User: What are we starting from, and how does it sit?

Target, the His-Xaa-Ser system protein HxsD from Pedobacter lusitanus: MNLEYNVKLIYSNLCNAMIRNVNNNFYSISFDILQNEDIQVKIILYSYNEDEKNLVEDLMAEFSALEEKNNVLAAILTTDFKELKLRYKIYESTNS

Starting nanobody: EVQLVESGGGLVQAGGSLRLSCVASGISSLSGFMAWYRQPPGNERDWVATILRDRTSYADSVKGRFTVSRDNAKNTLYLQMNSLEPEDTATYYCWDFWEGIWGQGTLVTVSS

A model of the two together, with the target as the first chain:
């Protein structure tokens, strides 16, 4: 099984987890696949607000449930736009 | 100010058990998304276990031996470690996803 197929499956599951769990305070969502095939997700928000706490937790909980055969190992939450996005970008805000 | 303080580490013989605690202060309730990491001597920090709402997940190297749990009344996250092996030797860190913070760590040494 090749890397491209795994990426497509993870992309689909993460997109499904985003339904109703993303608002306009989300700047970007990206992921990477680690050497042991665990998944790392990075979420960059414009700011830290309590409104987003439940959204990011719901997003990660739904994703984790869809990826039950693949461990969701790590999540990075930040508002530092200087941090690099992970290799596979799934969401990027059009706010400008 | 939010702080995480780990405790319960120590020296244990292979095959033994330890329970680590991570007490959160400066908040009224634990975050729904918390994890345990460990850093073996001279190595990078590795993911160990995650608790996300009602769901838990574990690194392959610890599945079946470690259990993460929480006690919201005490604002405490636990890591129960059974059947410890020398390769489990590391400083164990508690992590809070929302606050983006780490505790100071607690050292676990497993002797053969």
């Amino acid at each position: 099984m090749n890397l491209e197929y795994n990426v497509k499956l993870i992309y689909s599951n993460l997109c499904n987890a985003m339904i109703r769990n993303v608002n306009n305070n989300f700047y970007s969502i990206s992921f990477d696949i680690l050497q042991n095939e665990d998944i790392q997700v990075k979420i960059i928000l414009y700011s830290y607000n309590e409104d987003e706490k439940n959204l990011v937790e719901d997003l990660m909980a739904e994703f984790s449930a869809l990826e039950e055969k693949n461990n969701v190992l790590a999540a990075i939450l930040t508002t530092d736009f200087k941090e690099l996005k992970l290799r596979y970008k799934i969401y990027e805000s059009t706010n400008s | 100010e939010v702080q995480l303080v780990e405790s319960g580490g120590g020296l244990v013989q292979a095959g033994g058990s330890l329970r680590l605690s991570c007490v959160a202060s400066g908040i009224s309730s634990l975050s729904g998304f918390m994890a345990w990491y460990r850093q073996p001597p001279g190595n990078e920090r590795d993911w160990v276990a995650t608790i996300l709402r009602d769901r838990t997940s574990y690194a392959d190297s610890v599945k079946g031996r470690f259990t993460v749990s929480r006690d919201n009344a005490k604002n405490t996250l636990y890591l129960q470690m059974n059947s410890l092996e020398p390769e489990d030797t590391a400083t164990y860190y508690c992590w809070d996803f929302w606050e983006g913070i780490w505790g100071q760590g607690t050292l676990v040494t497993v002797s053969s």

Advisor: The nanobody's CDR2 lies along a target helix, with its Arg53 forming salt bridges to Glu57 and Asp58. From CDR1, Phe33 touches target Met60 and Ala75, while CDR3's Phe97 and Trp98 lie against target Val56 and Leu77. All structures and binding effects here are computational predictions, with no experimental measurements behind them. Numbering is sequential along each chain, and substitutions are always in the binder.

User: The first round combines L52I and R53L. Leu52 touches target Met60 and Ala61, and Arg53 holds the salt bridges. Is this a predicted downgrade?

Advisor: Yes, a large one. No reliable binding pose emerges. Leucine cannot pair with the target's acids, a plausible cause, though two residues change together.

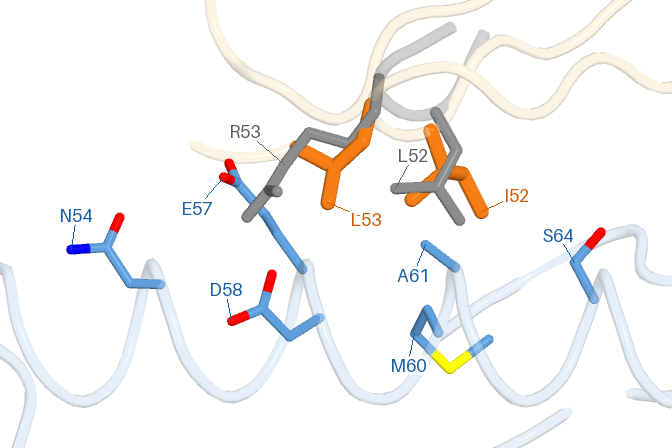
L52I and R53L near target Glu57, Asp58 and Met60, with old side chains gray, new ones orange and target residues blue. Only one of the repeated predictions is pictured each time, with dashes for its possible hydrogen bonds; a bond that most other predictions lack is treated as absent in the text.

User: Verdict on R53L alone, replacing the partner of target Glu57 and Asp58?

Advisor: Predicted to be very detrimental, again without a dependable pose. This substitution suffices for the damage, probably by leaving two carboxylates without a positive partner.

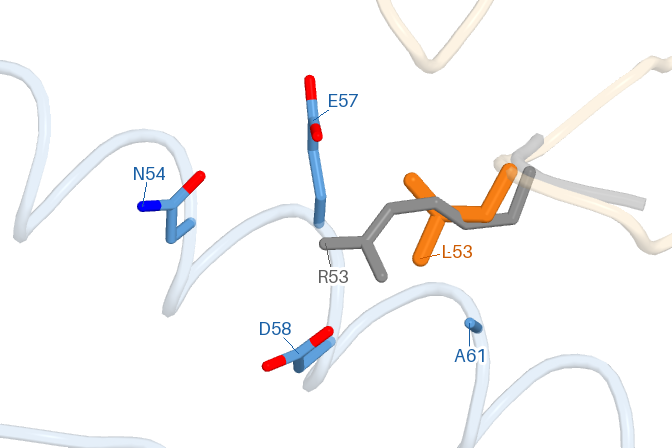
R53L near target Glu57 and Asp58.

User: Phe97 rests on target Val56, Ala75 and Leu77. Does F97V enhance predicted binding?

Advisor: Yes, and it becomes the best design so far. Val97 keeps only Leu77, and binder Gly32 loses its backbone hydrogen bond to Glu57. However, binder Phe33 and Thr50 reach target Ala74, and Leu52 reaches Glu57. A smaller side chain may let neighboring loops settle closer.

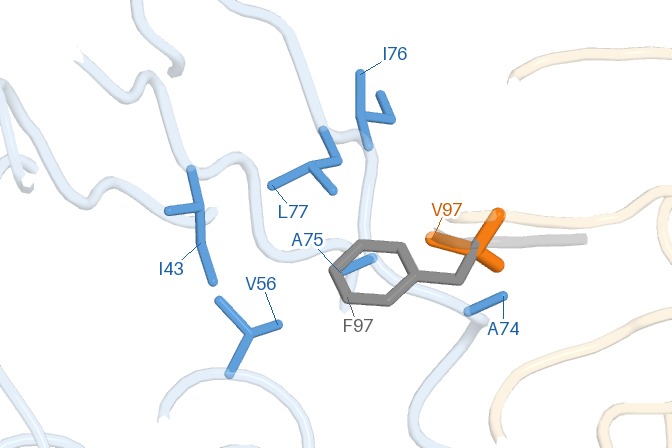
F97V near target Val56, Ala75 and Leu77.

User: Arg53 now also hydrogen-bonds to the target's Asn54 backbone, while Arg55 grazes Ala61, Ser64 and Ala65. Does modelled binding survive R53G with R55I intact?

Advisor: No, it weakens sharply, and the placement is uncertain. Glycine offers the target's acids no side chain, which is probably enough to explain it.

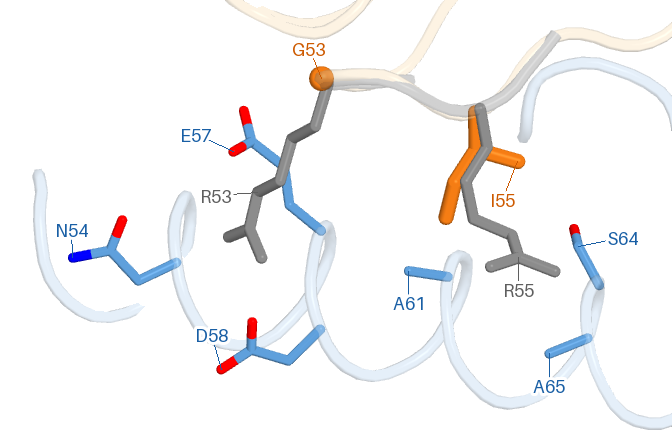
R53G and R55I on the earlier pose, near target Glu57, Asp58 and Ser64.

User: Thr50 touches target Ala74 and hydrogen-bonds to its backbone; Arg53 bridges the acids. Is T50G with R53K a predicted downgrade?

Advisor: Yes, a severe one, with no trustworthy pose. Lysine keeps the charge but may not span two acids as arginine's broad guanidinium can. Losing Thr50's side chain could also be responsible.

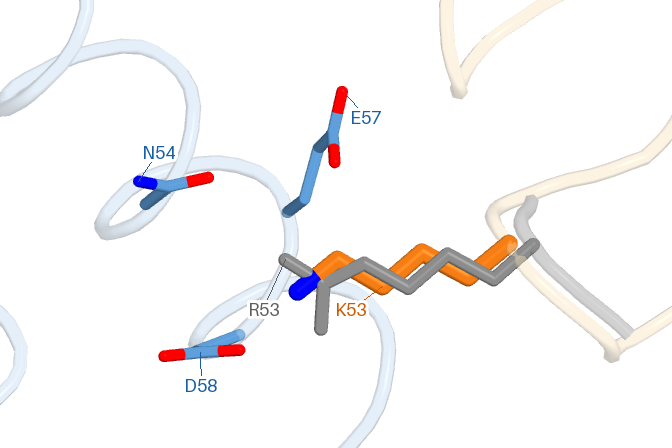
R53K on the earlier pose, near target Glu57 and Asp58.

User: Arg55 is peripheral, while Trp98 contacts target Leu45, Tyr48, Glu52, Lys53, Val56, Glu57 and Leu77. Verdict on R55L with W98N?

Advisor: Strongly detrimental in the prediction, which finds no convincing arrangement. Small, polar asparagine probably cannot cover the indole's largely nonpolar patch, although Leu55 may contribute.

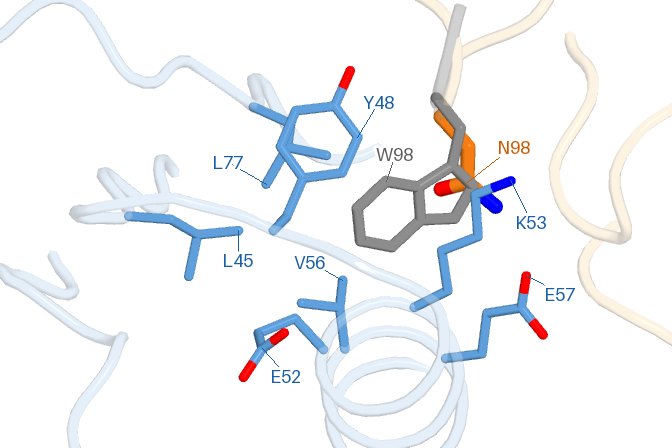
W98N on the earlier pose, near target Leu45, Tyr48 and Val56.

User: Leu52 lies against target Glu57, Met60 and Ala61, next to Arg53's salt bridges. Does L52F with R53S enhance computed binding?

Advisor: No, it is greatly diminished, and the pose is unresolved. Serine is short and uncharged, so the missing arginine probably dominates, obscuring phenylalanine's effect.

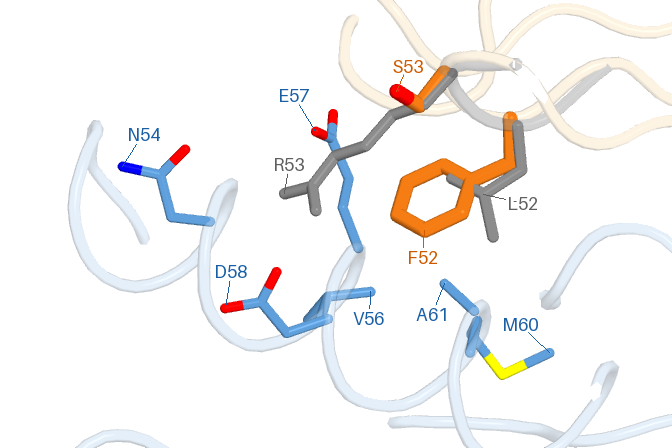
L52F and R53S on the earlier pose, near target Glu57, Asp58 and Met60.

User: Arg55 skims the target helix, and Tyr58 brushes target Asn71. Does predicted binding survive R55K with Y58K?

Advisor: Yes, essentially intact, and the F97V design stays ahead. Lys55 makes no lasting contact and Lys58 still brushes Asn71, suggesting that neither original side chain bears much load.

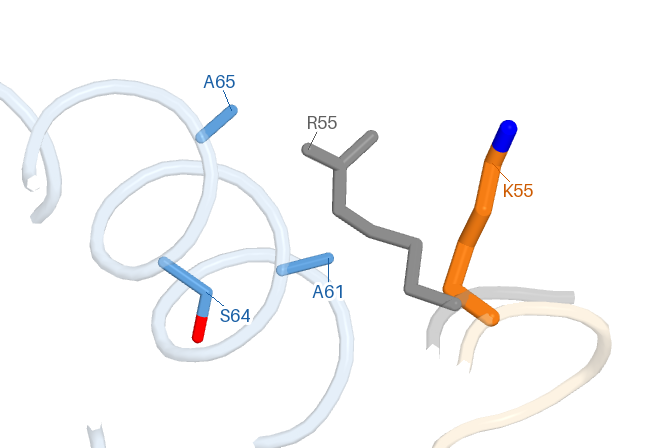
R55K near target Ala61, Ser64 and Ala65.

User: Phe33 touches target Met60, Ala74 and Ala75, and Arg55 remains marginal. Is F33Y with R55T a predicted downgrade?

Advisor: No, an upgrade, and both carry forward. Tyr33 keeps those contacts, adds target Glu57 and hydrogen-bonds to Ala75's backbone. Thr55 has no persistent contact, and binder Arg53 loses its bond to Asn54. The added hydroxyl is the likelier contributor, but is not isolated.

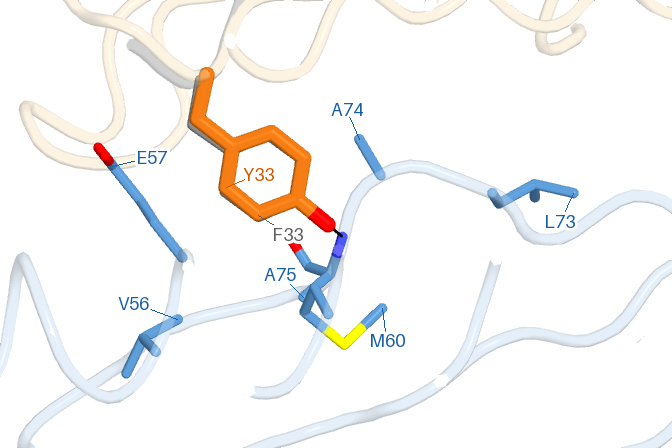
F33Y near target Glu57, Met60 and Ala75.

User: Arg53 still pairs with target Glu57 and Asp58. Verdict on R53I?

Advisor: Highly detrimental, as modelled. Ile53 still touches Glu57 but forms neither salt bridge, so mere contact appears to be no substitute for charge pairing.

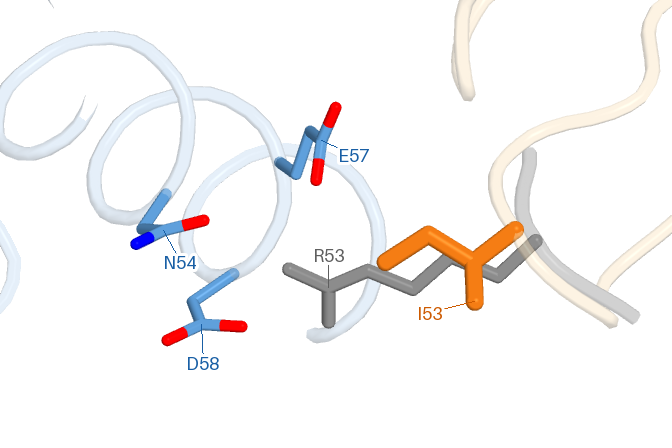
R53I near target Glu57 and Asp58.

User: Tyr33 bonds to the target's Ala75 backbone, and Val97 touches Leu77. Does Y33F with V97T enhance predicted binding?

Advisor: No, it is much diminished. Phe33 loses that bond and the Glu57 contact, while Thr97 stays against Leu77. Binder Thr50 loses its bond to Ala74, though Arg53 regains Asn54. Both removing one hydroxyl and placing another beside leucine could be costly.

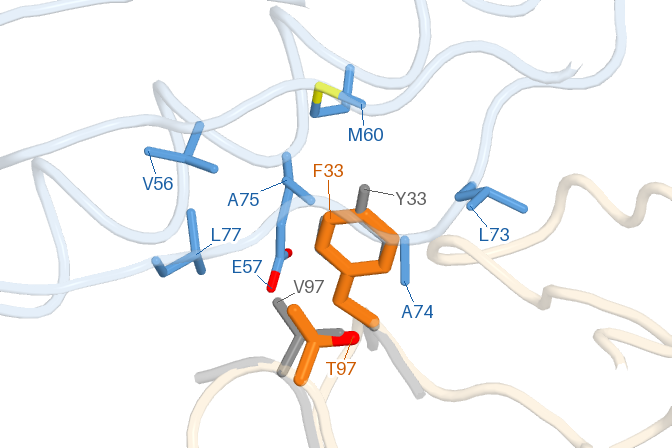
Y33F and V97T near target Ala75 and Leu77.

User: This round combines T50I, L52I, Y58N and G100Q. Thr50 bonds to target Ala74, Leu52 touches Glu57, Met60 and Ala61, Tyr58 grazes Asn71, and Gly100 has no regular partner. Does modelled binding survive?

Advisor: Yes, and it improves, making this the best design so far. Ile50 gives up the hydrogen bond and lies against target Leu73 and Ala74; Ile52 and Asn58 keep their predecessors' contacts. Gln100 hydrogen-bonds to target Tyr48 and Leu77's backbone. Binder Gly32 regains Glu57, Tyr33 reaches Val56, and Trp47 bonds to Asp38. Nonpolar packing and new polar contacts may both help, but credit cannot be divided.

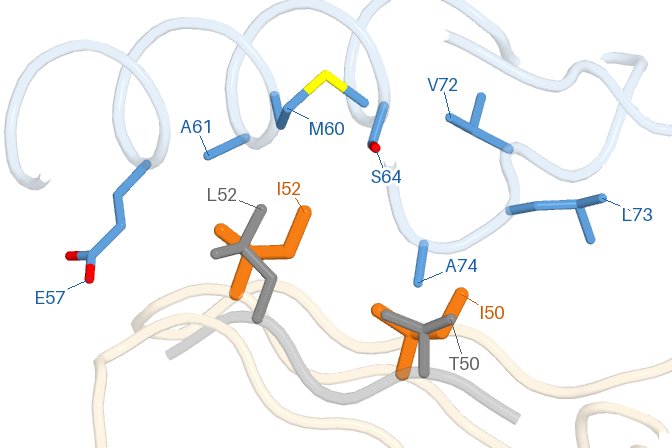
T50I and L52I near target Met60, Leu73 and Ala74.

User: On this background, Arg53 engages target Asn54, Glu57 and Asp58. Is R53L a predicted downgrade?

Advisor: Yes, a steep one, leaving no credible pose. The added contacts apparently cannot compensate for the salt bridges.

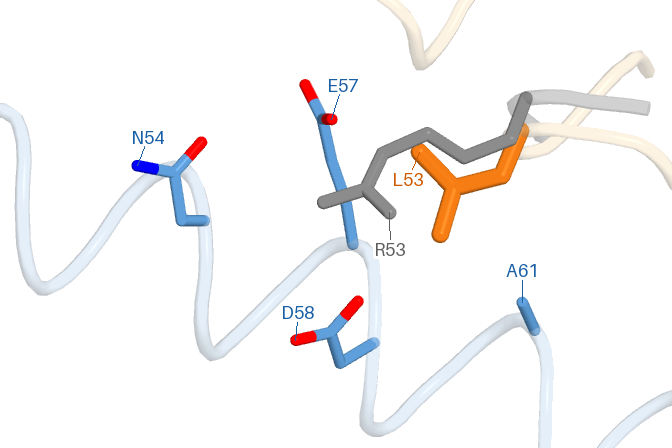
R53L on the earlier pose, near target Asn54, Glu57 and Asp58.

User: Gly32's backbone and Arg53's side chain both engage target Glu57. Verdict on G32D with R53Q?

Advisor: Predicted to be very detrimental, with no settled placement. Glutamine lacks the charge, and aspartate may add repulsion beside the target's acids.

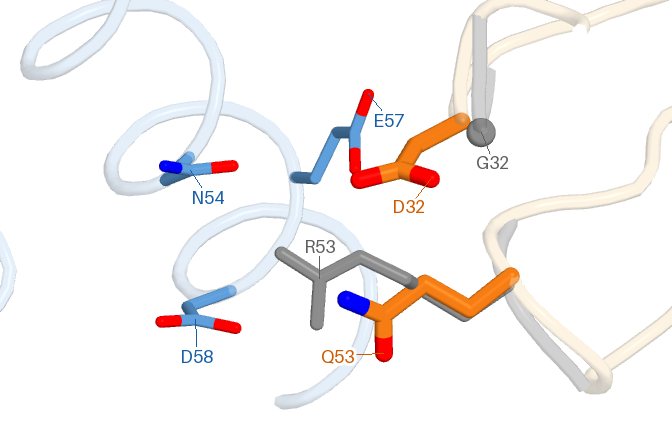
G32D and R53Q on the earlier pose, near target Glu57 and Asp58.

User: Gly32 bonds to target Glu57, and Tyr33 to Ala75's backbone. Does G32S with Y33F enhance computed binding?

Advisor: No, it drops substantially. The pose shifts: Ser32 and binder Trp98 bond to Glu57, but Phe33 lacks the Ala75 bond, Trp47 leaves target Asp38 and Asn71, and Ile50 leaves Ala74. Either substitution could be unseating the nanobody.

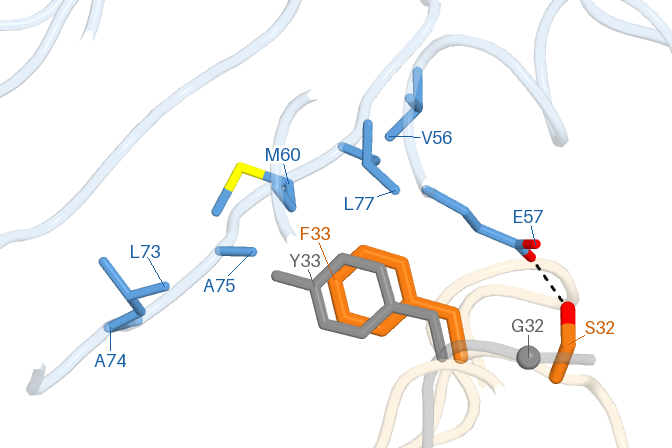
G32S and Y33F near target Glu57, Met60 and Ala75.

User: Tyr33 covers target Val56, Met60, Ala74 and Ala75, while Thr55 skims Ala61 and Ser64. Does predicted binding survive Y33R with T55L?

Advisor: No, it weakens drastically, without a reliable pose. Arginine's charge probably suits that nonpolar patch poorly, though Leu55 is not cleared.

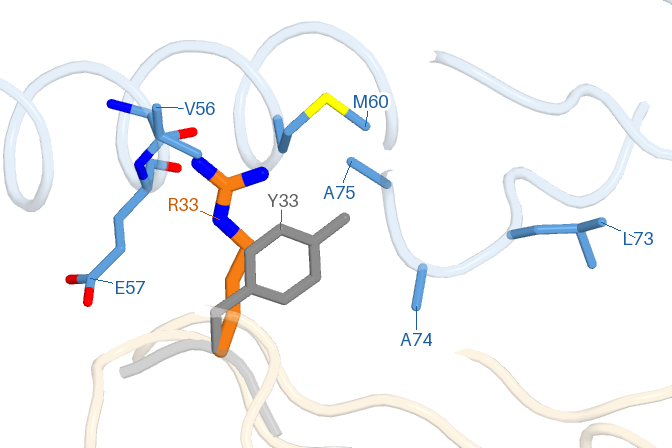
Y33R on the earlier pose, near target Val56, Met60 and Ala75.

User: Tyr33 bonds to target Ala75, and Gln100 to Tyr48 and Leu77. Is Y33F with Q100D a predicted downgrade?

Advisor: Yes, a major one, and no pose is convincing. Phenylalanine lacks the hydroxyl, and aspartate is shorter than glutamine and lacks its hydrogen-bond donor, so both attachments may fail.

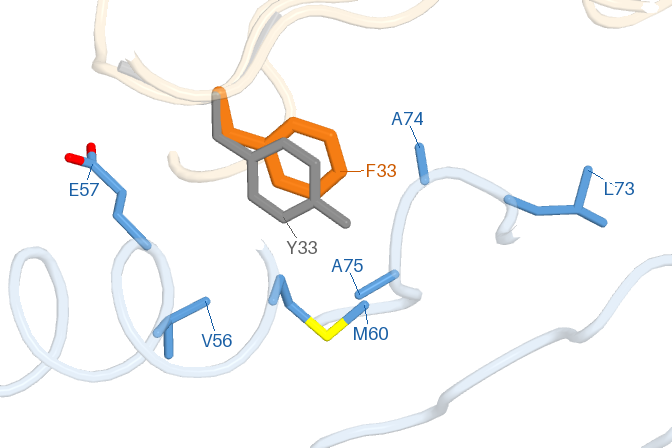
Y33F on the earlier pose, near target Met60 and Ala75.

User: Verdict on Y33V with Q100M, replacing those same hydrogen-bonding residues?

Advisor: Very detrimental in the model. Val33 touches only target Glu57 and Met60, and Met100 meets Tyr48 and Leu77 without hydrogen bonds. Binder Trp98 gains bonds to Tyr48, but Trp47 loses Asp38 and Asn71. Nonpolar contact alone seems insufficient here.

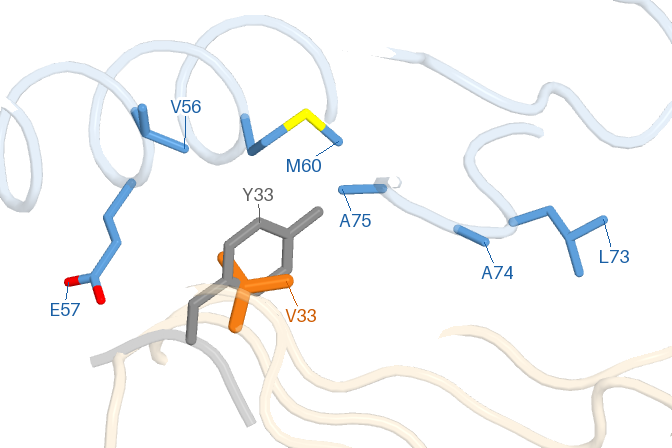
Y33V near target Glu57, Met60 and Ala75.

User: Ile52 touches target Glu57, Met60 and Ala61, while Glu99 has no stable partner. Does I52V with E99Y enhance predicted binding?

Advisor: Yes, and both are kept. Val52 retains those contacts, and Tyr99 lies against target Lys53. Binder Arg53, Thr55 and Val97 gain packing on target Ala61, Ser64 and Ala74 respectively, while Trp47 loses its Asp38 bond. A closer fit, the new ring or one less negative charge near an acidic helix could each contribute.

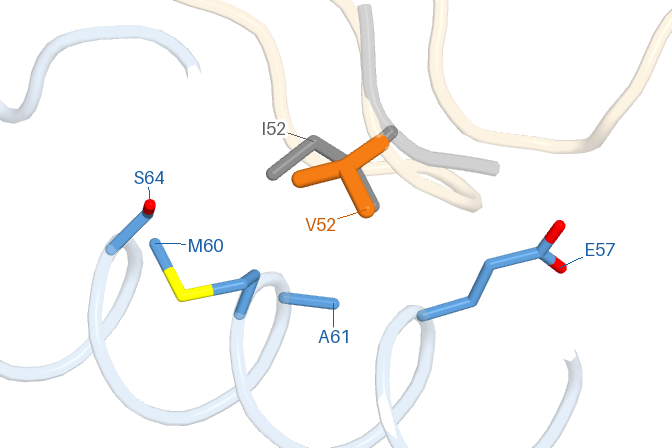
I52V near target Glu57, Met60 and Ala61.

User: Which design is best overall?

Advisor: That last one, carrying F33Y, T50I, L52V, R55T, Y58N, F97V, E99Y and G100Q. It is predicted to bind far better than the start, with a confidently modelled interface.

Final sequence: EVQLVESGGGLVQAGGSLRLSCVASGISSLSGYMAWYRQPPGNERDWVAIIVRDTTSNADSVKGRFTVSRDNAKNTLYLQMNSLEPEDTATYYCWDVWYQIWGQGTLVTVSS

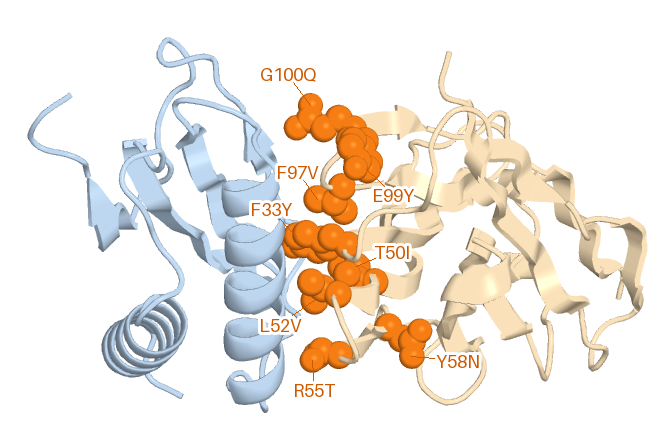
The final complex, with the target pale blue, the binder pale orange and side chains differing from the start as orange spheres.

User: What does this target want from a binder?

Advisor: Most clearly, the predictions favor arginine at binder position 53, facing target Glu57 and Asp58. They also favor Tyr33, whose ring covers Met60 while it bonds to Ala75's backbone, and Trp98 across the patch around Tyr48 and Val56, although these change only alongside other substitutions.

Around them, modest nonpolar side chains suit binder positions 50, 52 and 97, with only Val97's benefit shown in isolation. Gln100 supplies hydrogen bonds and Tyr99 contacts target Lys53, while binder positions 55 and 58 seem more permissive.

The predictions argue against replacing Arg53, removing Tyr33's hydroxyl or ring, shrinking Trp98 or restoring a bulky ring at 97. More tentatively, they disfavor acids at binder positions 32 and 100.